Changing a nanobody against a conserved protein from Parvibaculaceae

The target is a conserved protein from Parvibaculaceae: MILPADLPYLRWVLLKLLASQGGGYWAADGSLARGLDAIGFGASMAQVRAGLFWLADVSAAEIKTAGENVSARLTQAGLDVVEGRQLVPGIKKPLHLDLEE

The starting binder is a nanobody, numbered sequentially along its chain: EVQLVESGGGLVQPGGSLRLSCAASGYPFSNLYMGWYRQAPGKGREFVAAITTGGITAYADSVKGRFTISRDNSKNTVYLQMNSLRAEDTAVYYCAALSRDDASNVYWGQGTQVTVSS

Modelled complex:
């Protein structure tokens, strides 16, 4: 679980994970949570879902359900954020986390 | 702390309709992501529907086209309109809330029973 002040960094890392799969694919919240654990960015399932909902509200990701999971897919707007072409208040690239990888 | 109270459950025949309500308190409702989950006997709790603070909705495939989630921020209430009910919709339905700003916990209501039976 991460601190509330780290939620803007979680949002960026979720977009990065979505981008790494290719923008046309849906990723389940459980798969995204495992991806976060793999890079040492441990967030709870509640935090992952809140991050996905947040990104949907600003059109950086689409959401849908698949079985019991909330799934997300990257939009062009979300790709622009990950690639540094656009800034969205509330999404922050975690420089120190990137250095630790 | 978020408190959630569900109402509107009951016994209904297949093909019938019910509307569930969930009143929320203890947190600014406009900053809560809201959802509905259900649990049938002997099964795990499953996602039914969610609505974001910005009004984006998501549904389980099994209920899409039959159920509609909505919210009324002036009444601090989320709704689940359930149409074309089937026996497999029989479950305890739980309201869930998740703070946009904190996201530390999912808050749960006590549940309301929906029974679809001839």
């Amino acid at each position: 679980m991460i601190l509330p002040a780290d939620l803007p960094y979680l949002r960026w890392v979720l977009l990065k994970l979505l981008a790494s799969q290719g923008g046309g694919y849906w990723a389940a919240d459980g798969s995204l949570a495992r991806g976060l654990d793999a890079i040492g960015f441990g967030a709870s399932m509640a935090q992952v879902r809140a991050g996905l909902f947040w990104l949907a509200d600003v059109s950086a990701a689409e959401i849908k359900t698949a079985g019991e999971n909330v799934s997300a897919r990257l939009t062009q707007a979300g790709l622009d954020v990950v690639e540094g072409r656009q800034l969205v208040p509330g999404i922050k690239k975690p420089l120190h986390l990137d250095l630790e990888e | 702390e978020v408190q959630l109270v569900e109402s509107g459950g009951g016994l209904v025949q297949p093909g019938g309709s019910l509307r569930l309500s969930c009143a929320a308190s203890g947190y600014p409702f406009s900053n809560l992501y809201m959802g509905w989950y259900r649990q049938a006997p002997g099964k795990g709790r499953e996602f039914v529907a969610a609505i974001t603070t910005g009004g984006i909705t998501a549904y389980a495939d099994s209920v899409k086209g039959r159920f509609t989630i909505s919210r009324d921020n002036s009444k601090n209430t989320v709704y689940l309109q359930m149409n074309s009910l089937r026996a497999e919709d029989t479950a305890v339905y739980y309201c869930a809330a998740l703070s946009r700003d904190d996201a530390s916990n999912v808050y749960w209501g006590q549940g309301t029973q929906v029974t679809v039976s001839s």

All structures and outcomes here are computed rather than measured, so read every effect on binding as a prediction.

What happens when the binder's Ile56, in CDR2, changes to Leu? The variant ranks far lower than the starting design, which remains the baseline. Ile56 rests against target Ala56 and Ile63, whereas the Leu variant cannot be placed reliably on the target. The two side chains are equal in size and similarly nonpolar, so the position of the branch probably matters here.

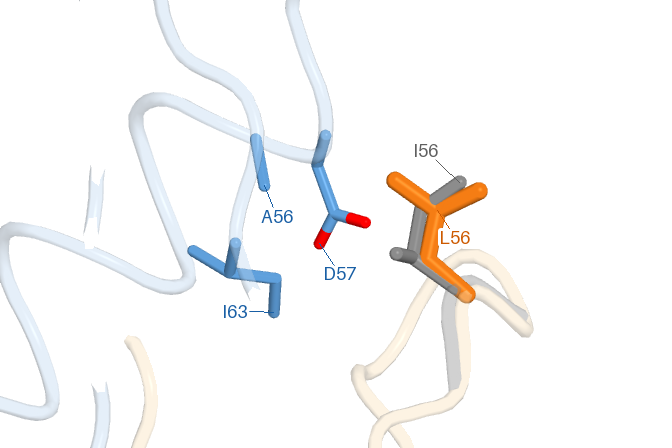
Ile56 to Leu is overlaid on the baseline pose, with the old side chain gray, the new one orange, and target Ala56, Asp57 and Ile63 blue. Each close-up shows one of several predicted models, with close polar atoms joined by dashes; the description keeps to bonds found in a majority of the models.

How does the binder fare with Tyr33 to Trp in CDR1, plus Gly54 to His and Tyr59 to Asp in CDR2? The predicted effect is strongly negative. In the baseline, Tyr33 lies against target Ala50 and Phe53 and hydrogen bonds to the backbone of target Trp54. The backbones of Gly54 and Tyr59 bond to target Asp57 and Thr65, respectively. The variant has no dependable pose. Crowding at positions 33 and 54 is plausible, but this round cannot separate the three changes.

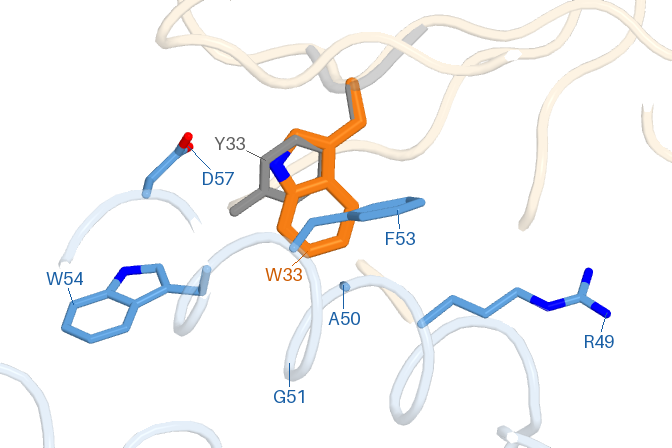
Tyr33 to Trp is overlaid on the baseline pose near target Ala50, Phe53 and Trp54.

What does Ser104 to Leu do in the binder's CDR3? It gives a much poorer predicted binder. Ser104 only grazes target Met1, yet with Leu the placement of the nanobody becomes uncertain. So light a contact does not explain so large a loss.

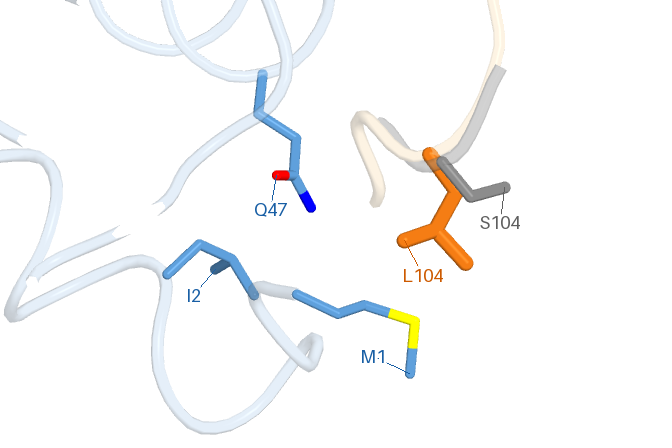
Ser104 to Leu is shown with target Met1, Ile2 and Gln47.

What if the binder's Tyr33 changes to Leu alone? This is computed to be highly unfavorable. No trustworthy pose emerges. Leu is hydrophobic, but it has neither a flat ring to lay against target Ala50 and Phe53 nor a hydroxyl to offer the Trp54 backbone, and either absence could contribute.

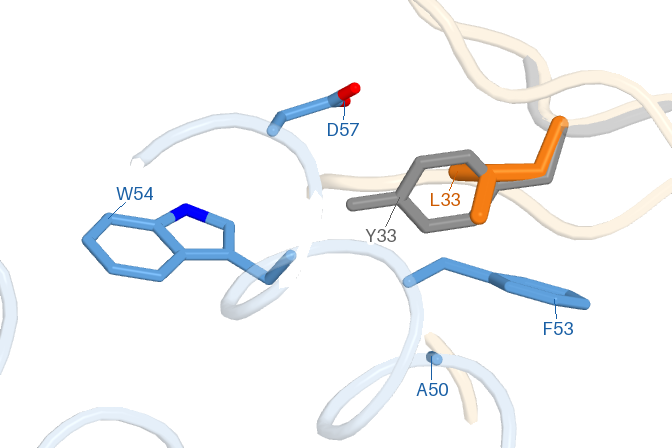
Tyr33 to Leu is superimposed on the baseline pose beside target Ala50, Phe53 and Trp54.

How does the binder respond to Ala58 to Ile in CDR2, with Ser104 to Thr and Val106 to Thr in CDR3? It ranks far higher, and all three changes enter the baseline. Where Ala58 hardly reaches target Ile63 and Thr65, Ile58 fits against both. Thr104 makes fuller contact with target Met1, while position 106 still only brushes target Ala46. The binder's unchanged Ala103 also gains contact with target Leu7. The extra carbon at 58 and 104 may fill loose spots in the interface, though no single change can take the credit.

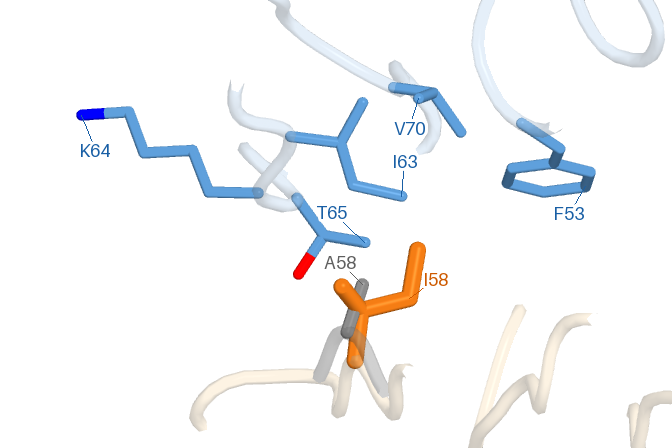
Ala58 to Ile is shown with target Phe53, Ile63, Lys64, Thr65 and Val70.

What follows from Gly55 to Asn, Ile56 to Trp and Ile58 to Lys, all in the binder's CDR2? The design ranks far below the new baseline. Gly55 makes only slight contact with target Asp57, but the two isoleucines together cover target Ala56, Ile63 and Thr65. The variant lacks a reliable pose. A bulky ring and a charged amine may both fit poorly on this largely nonpolar patch, and the loss of glycine's flexibility could also play a part.

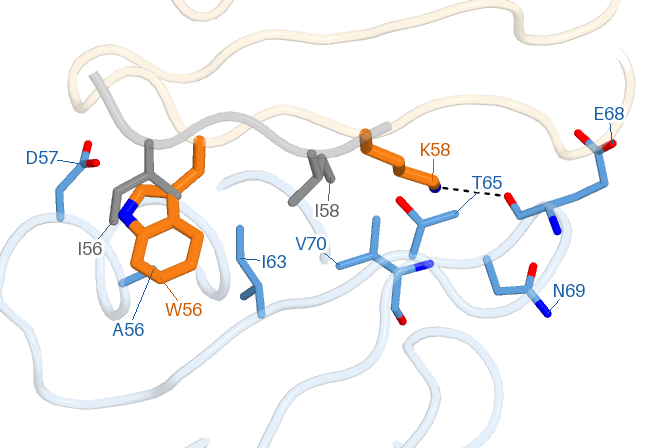
Ile58 to Lys and Ile56 to Trp appear near target Ala56, Ile63, Thr65 and Val70.

What about Ile56 to Ser in the binder's CDR2, together with Ser99 to Pro and Asp102 to Arg in CDR3? The combination is a much poorer predicted binder. Its position on the target is unresolved. Ser offers little of the nonpolar surface that Ile56 sets against target Ala56 and Ile63. Ser99 only skims target Ala50, as Asp102 does target Pro4, Leu7 and Gln47, but a backbone restriction and a charge reversal could still disturb their loop. Any of the three may be responsible.

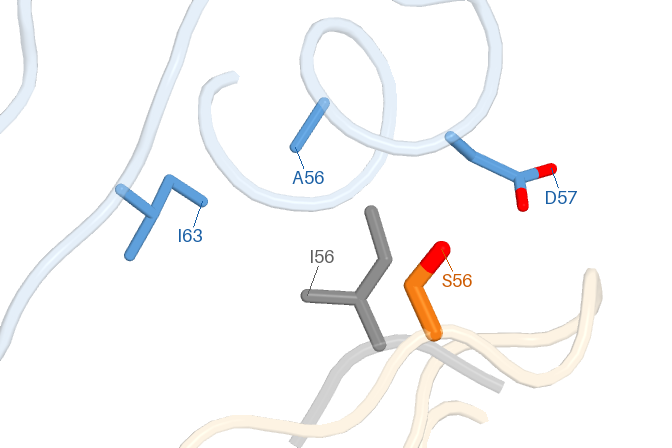
Ile56 to Ser is shown beside target Ala56, Asp57 and Ile63.

What is the effect of Ala103 to Pro in the binder's CDR3? The predicted effect is positive, and Pro103 joins the baseline. Ala103 sits against target Leu7 and Gln47. Pro keeps both contacts, adds target Ala50, and comes with a hydrogen bond between its own backbone and that of Gln47. Proline has no backbone NH, so it takes part through its carbonyl. Its ring probably supplies more packing surface while holding the loop in a suitable shape.

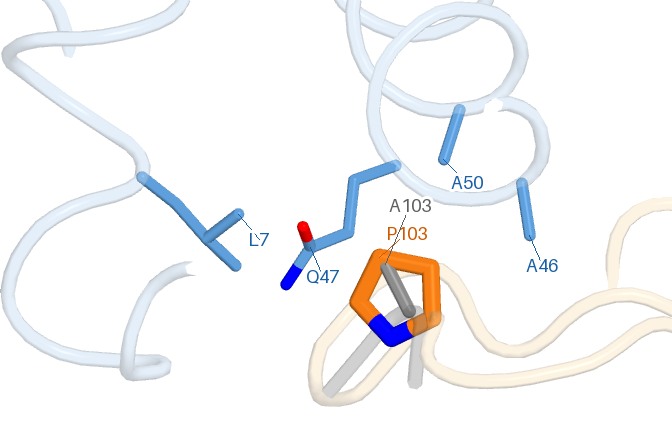
Ala103 to Pro is shown with target Leu7, Ala46, Gln47 and Ala50.

How does the binder do with Tyr33 to Phe? It ranks lower, so Tyr stays. The Phe ring still meets target Ala50 and Phe53 and also lies against Trp54, but without a hydroxyl it loses the hydrogen bond to the Trp54 backbone. A backbone hydrogen bond that the baseline makes from framework Phe47 to target Glu68 disappears too. Because the two side chains differ by just one oxygen, this round suggests that the hydroxyl contributes beyond what the ring provides.

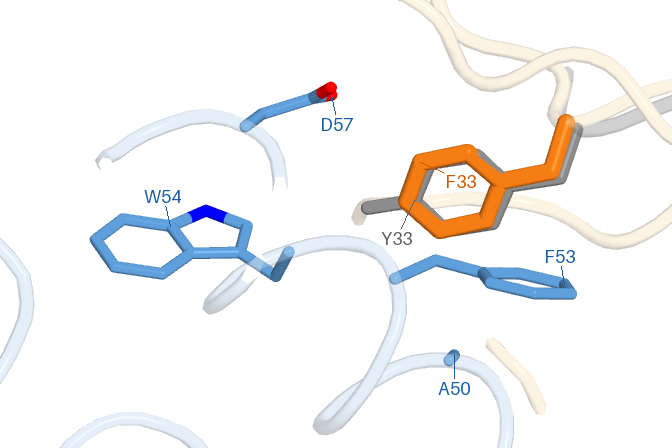
Tyr33 to Phe appears beside target Ala50, Phe53, Trp54 and Asp57.

And if the binder's Tyr33 to Phe comes with Gly55 to Ala and Ser99 to Tyr? The set is computed to be strongly unfavorable. Phe33 packs as in the previous round, and the same bonds to target Trp54 and Glu68 are missing. Positions 55 and 99 remain in marginal contact with target Asp57 and Ala50, respectively. The larger drop suggests a cost from one or both added changes, but the contacts do not reveal it.

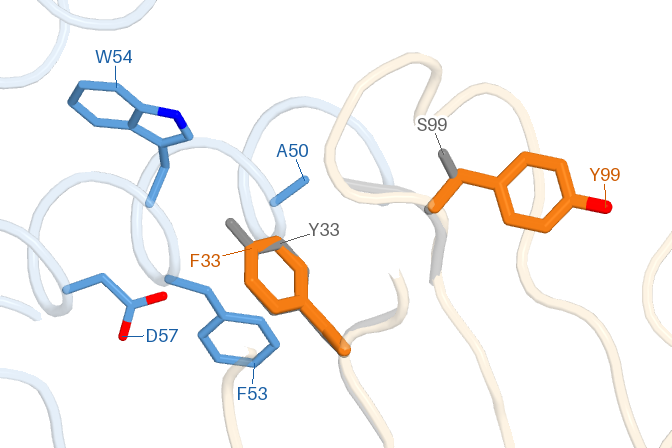
Tyr33 to Phe and Ser99 to Tyr are shown with target Ala50, Phe53, Trp54 and Asp57.

What comes of Tyr33 to Arg, Tyr59 to His and Ser99 to Lys, one in each of the binder's CDRs? This variant ranks far lower. It has no well-defined pose to compare with the baseline's, where Tyr33 covers target Ala50 and Phe53, the Tyr59 backbone bonds to target Thr65, and Ser99 lies at the edge of Ala50. Losing the ring at 33 may hurt, as may two new positive charges near the helix bearing target Arg49.

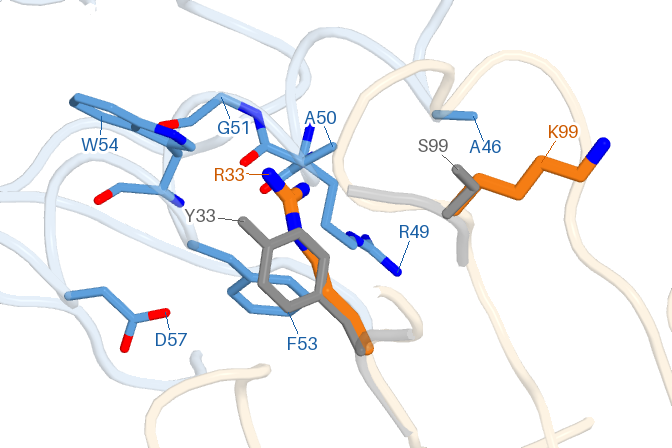
Tyr33 to Arg and Ser99 to Lys are overlaid on the baseline pose near target Arg49, Ala50, Phe53 and Trp54.

Where does the binder stand after Tyr33 to Ala, Thr52 to Tyr in CDR2 and Arg100 to Met in CDR3? The predicted effect is large and negative. All three original residues engage one target helix: Tyr33 at Ala50, Phe53 and Trp54, Thr52 at Phe53 and Asp57, and Arg100 at Trp54. The variant cannot be positioned with confidence. Ala may leave a gap while Tyr crowds its neighbors, though their effects cannot be told apart from that of Met.

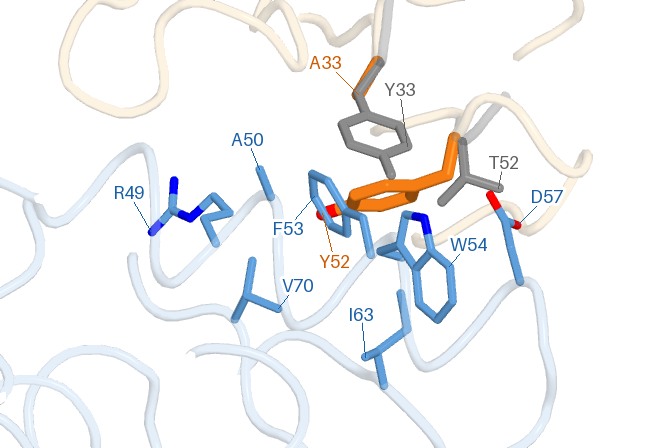
Thr52 to Tyr and Tyr33 to Ala are superimposed on the baseline pose with target Ala50, Phe53, Trp54 and Asp57.

How do Ile58 to Asp, Ser99 to Pro and Thr104 to Arg affect the binder? Together they are computed to be very unfavorable. In the baseline, Ile58 lies along target Ile63, Lys64 and Thr65, Thr104 meets target Met1, and Ser99 scarcely reaches target Ala50. No convincing pose is found afterward. Burying a carboxylate against the target strand would probably be costly, but a long Arg or an extra Pro could also upset CDR3.

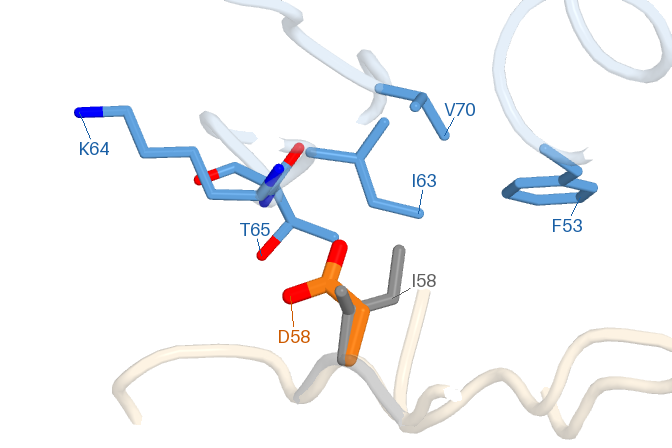
Ile58 to Asp is overlaid on the baseline pose beside target Ile63, Lys64 and Thr65.

What happens with Leu98 to Met in the binder's CDR3? The result is a far poorer predicted binder. Met contacts the same target residues as Leu, namely Ala46, Arg49, Ala50 and Phe53, although the backbone bond from binder Phe47 to target Glu68 is lost. The local contacts do not account for the size of the drop. One possibility is that branched Leu fits this helix face more snugly than the longer, more flexible Met.

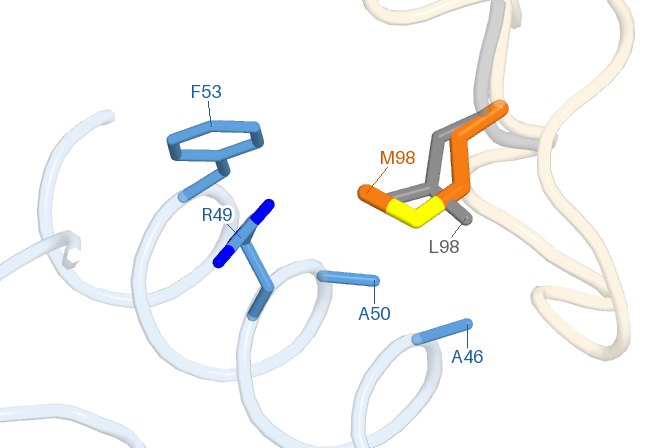
Leu98 to Met is shown with target Ala46, Arg49, Ala50 and Phe53.

What does Gly54 to Asp do in the binder's CDR2? The design ranks far lower. Gly54 hydrogen bonds through its backbone to target Asp57, and with Asp in its place the pose becomes unreliable. The change would bring two negative charges together. Any side chain might also strain this turn, since glycine can adopt backbone angles that other residues resist.

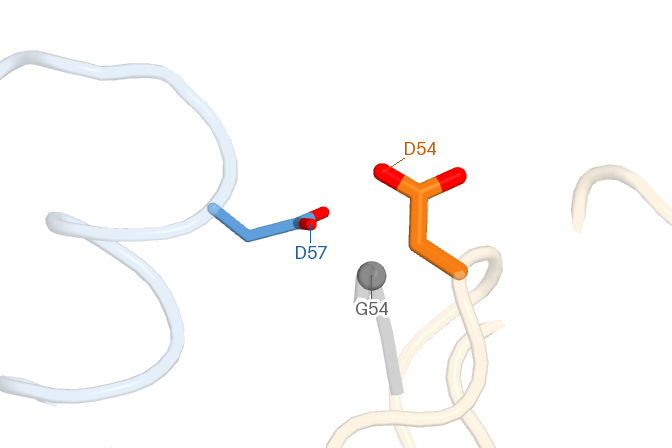
Gly54 to Asp appears next to target Asp57.

What if the binder combines Tyr33 to Trp, Gly54 to Asp and, in CDR3, Asp101 to Gly? The predicted effect is again strongly negative. The changes replace the Tyr that lies on target Ala50 and Phe53, the Gly that bonds to target Asp57, and an Asp that lightly touches target Pro4 and Leu7. The variant's placement is uncertain. Since Gly54 to Asp causes a large drop alone, this round says little about the other two changes.

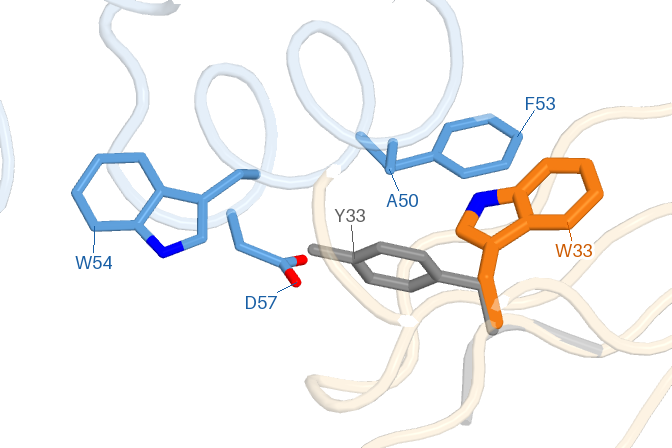
Tyr33 to Trp is laid over the baseline pose with target Ala50, Phe53, Trp54 and Asp57.

How does a binder with Gly55 to Ala, Leu98 to Val and Thr104 to Trp compare? It ranks far below the baseline. There is no secure pose, so any explanation rests on the old contacts. Val may be too short to span target Ala46, Arg49, Ala50 and Phe53 as Leu does, and Trp may be too large beside target Met1. Gly55 hardly contacts target Asp57, but a cost from Ala cannot be excluded.

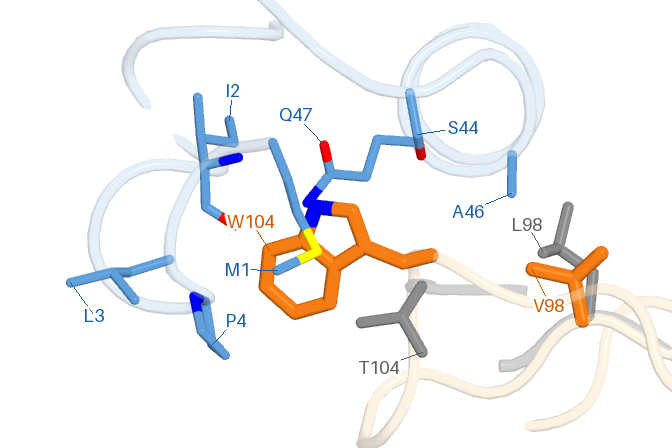
Thr104 to Trp and Leu98 to Val are overlaid on the baseline pose near target Met1, Ile2, Ala46 and Gln47.

What is the effect of the binder's Thr52 to Ala alone? It is computed to be highly unfavorable. Thr52 presses against target Phe53 and hydrogen bonds to target Asp57, while the Ala variant has no dependable pose. Threonine carries both a methyl and a hydroxyl in a small space, which probably suits a spot between an aromatic ring and a carboxylate.

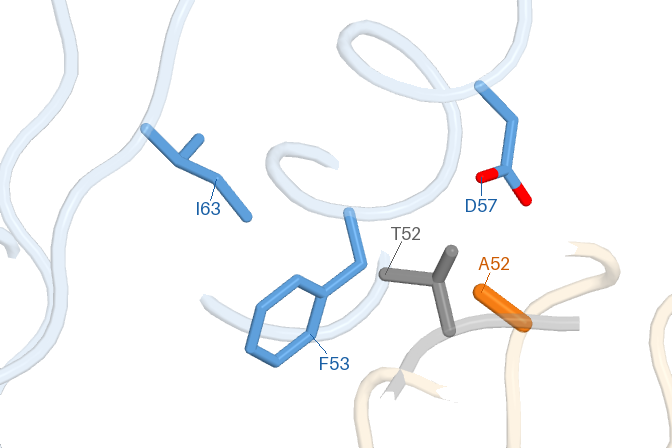
Thr52 to Ala is shown with target Phe53, Asp57 and Ile63.

The best design overall carries Ala58 to Ile, Ala103 to Pro, Ser104 to Thr and Val106 to Thr. It ranks far higher than the start, and its interface is predicted with confidence.

Its sequence is: EVQLVESGGGLVQPGGSLRLSCAASGYPFSNLYMGWYRQAPGKGREFVAAITTGGITIYADSVKGRFTISRDNSKNTVYLQMNSLRAEDTAVYYCAALSRDDPTNTYWGQGTQVTVSS

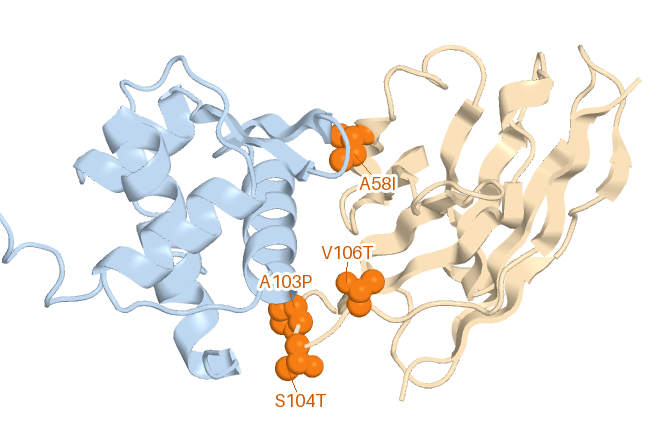
The whole final complex is shown with the target pale blue, the binder pale orange, and the side chains that differ from the start as orange spheres.

The predictions favor a binder that fits closely along the target helix from Ala46 to Asp57. At binder position 33 they prefer Tyr, with a ring for target Ala50 and Phe53 and a hydroxyl for the Trp54 backbone. Branched, nonpolar Leu is preferred at 98, and Arg100 lies against target Trp54, though it is never changed alone. Target Asp57 takes hydrogen bonds from the binder's Thr52, Thr53 and Gly54 backbone, favoring a small hydroxyl-bearing residue at 52 and glycine at 54.

Around the target strand from Ile63 to Thr65, the favored binder has nonpolar Ile at both 56 and 58, with a backbone bond from Tyr59. Its framework helps too, as Phe47 contacts target Thr65 and Glu68 and Tyr37 bonds to target Arg49. In CDR3, compact residues fare best: Pro103 against target Leu7, Gln47 and Ala50, and Thr104 against target Met1. The gain from Ile58, Thr104 and Thr106 is established only for the group.

The predictions argue against removing the hydroxyl at 33 or 52, putting an acid at 54 and adding a bulky side chain at 104. Charges at 58 also look unfavorable, although they appear only alongside other changes. Even Ile56 to Leu and Leu98 to Met rank far lower, so this target appears to favor particular side-chain shapes as well as nonpolar surface.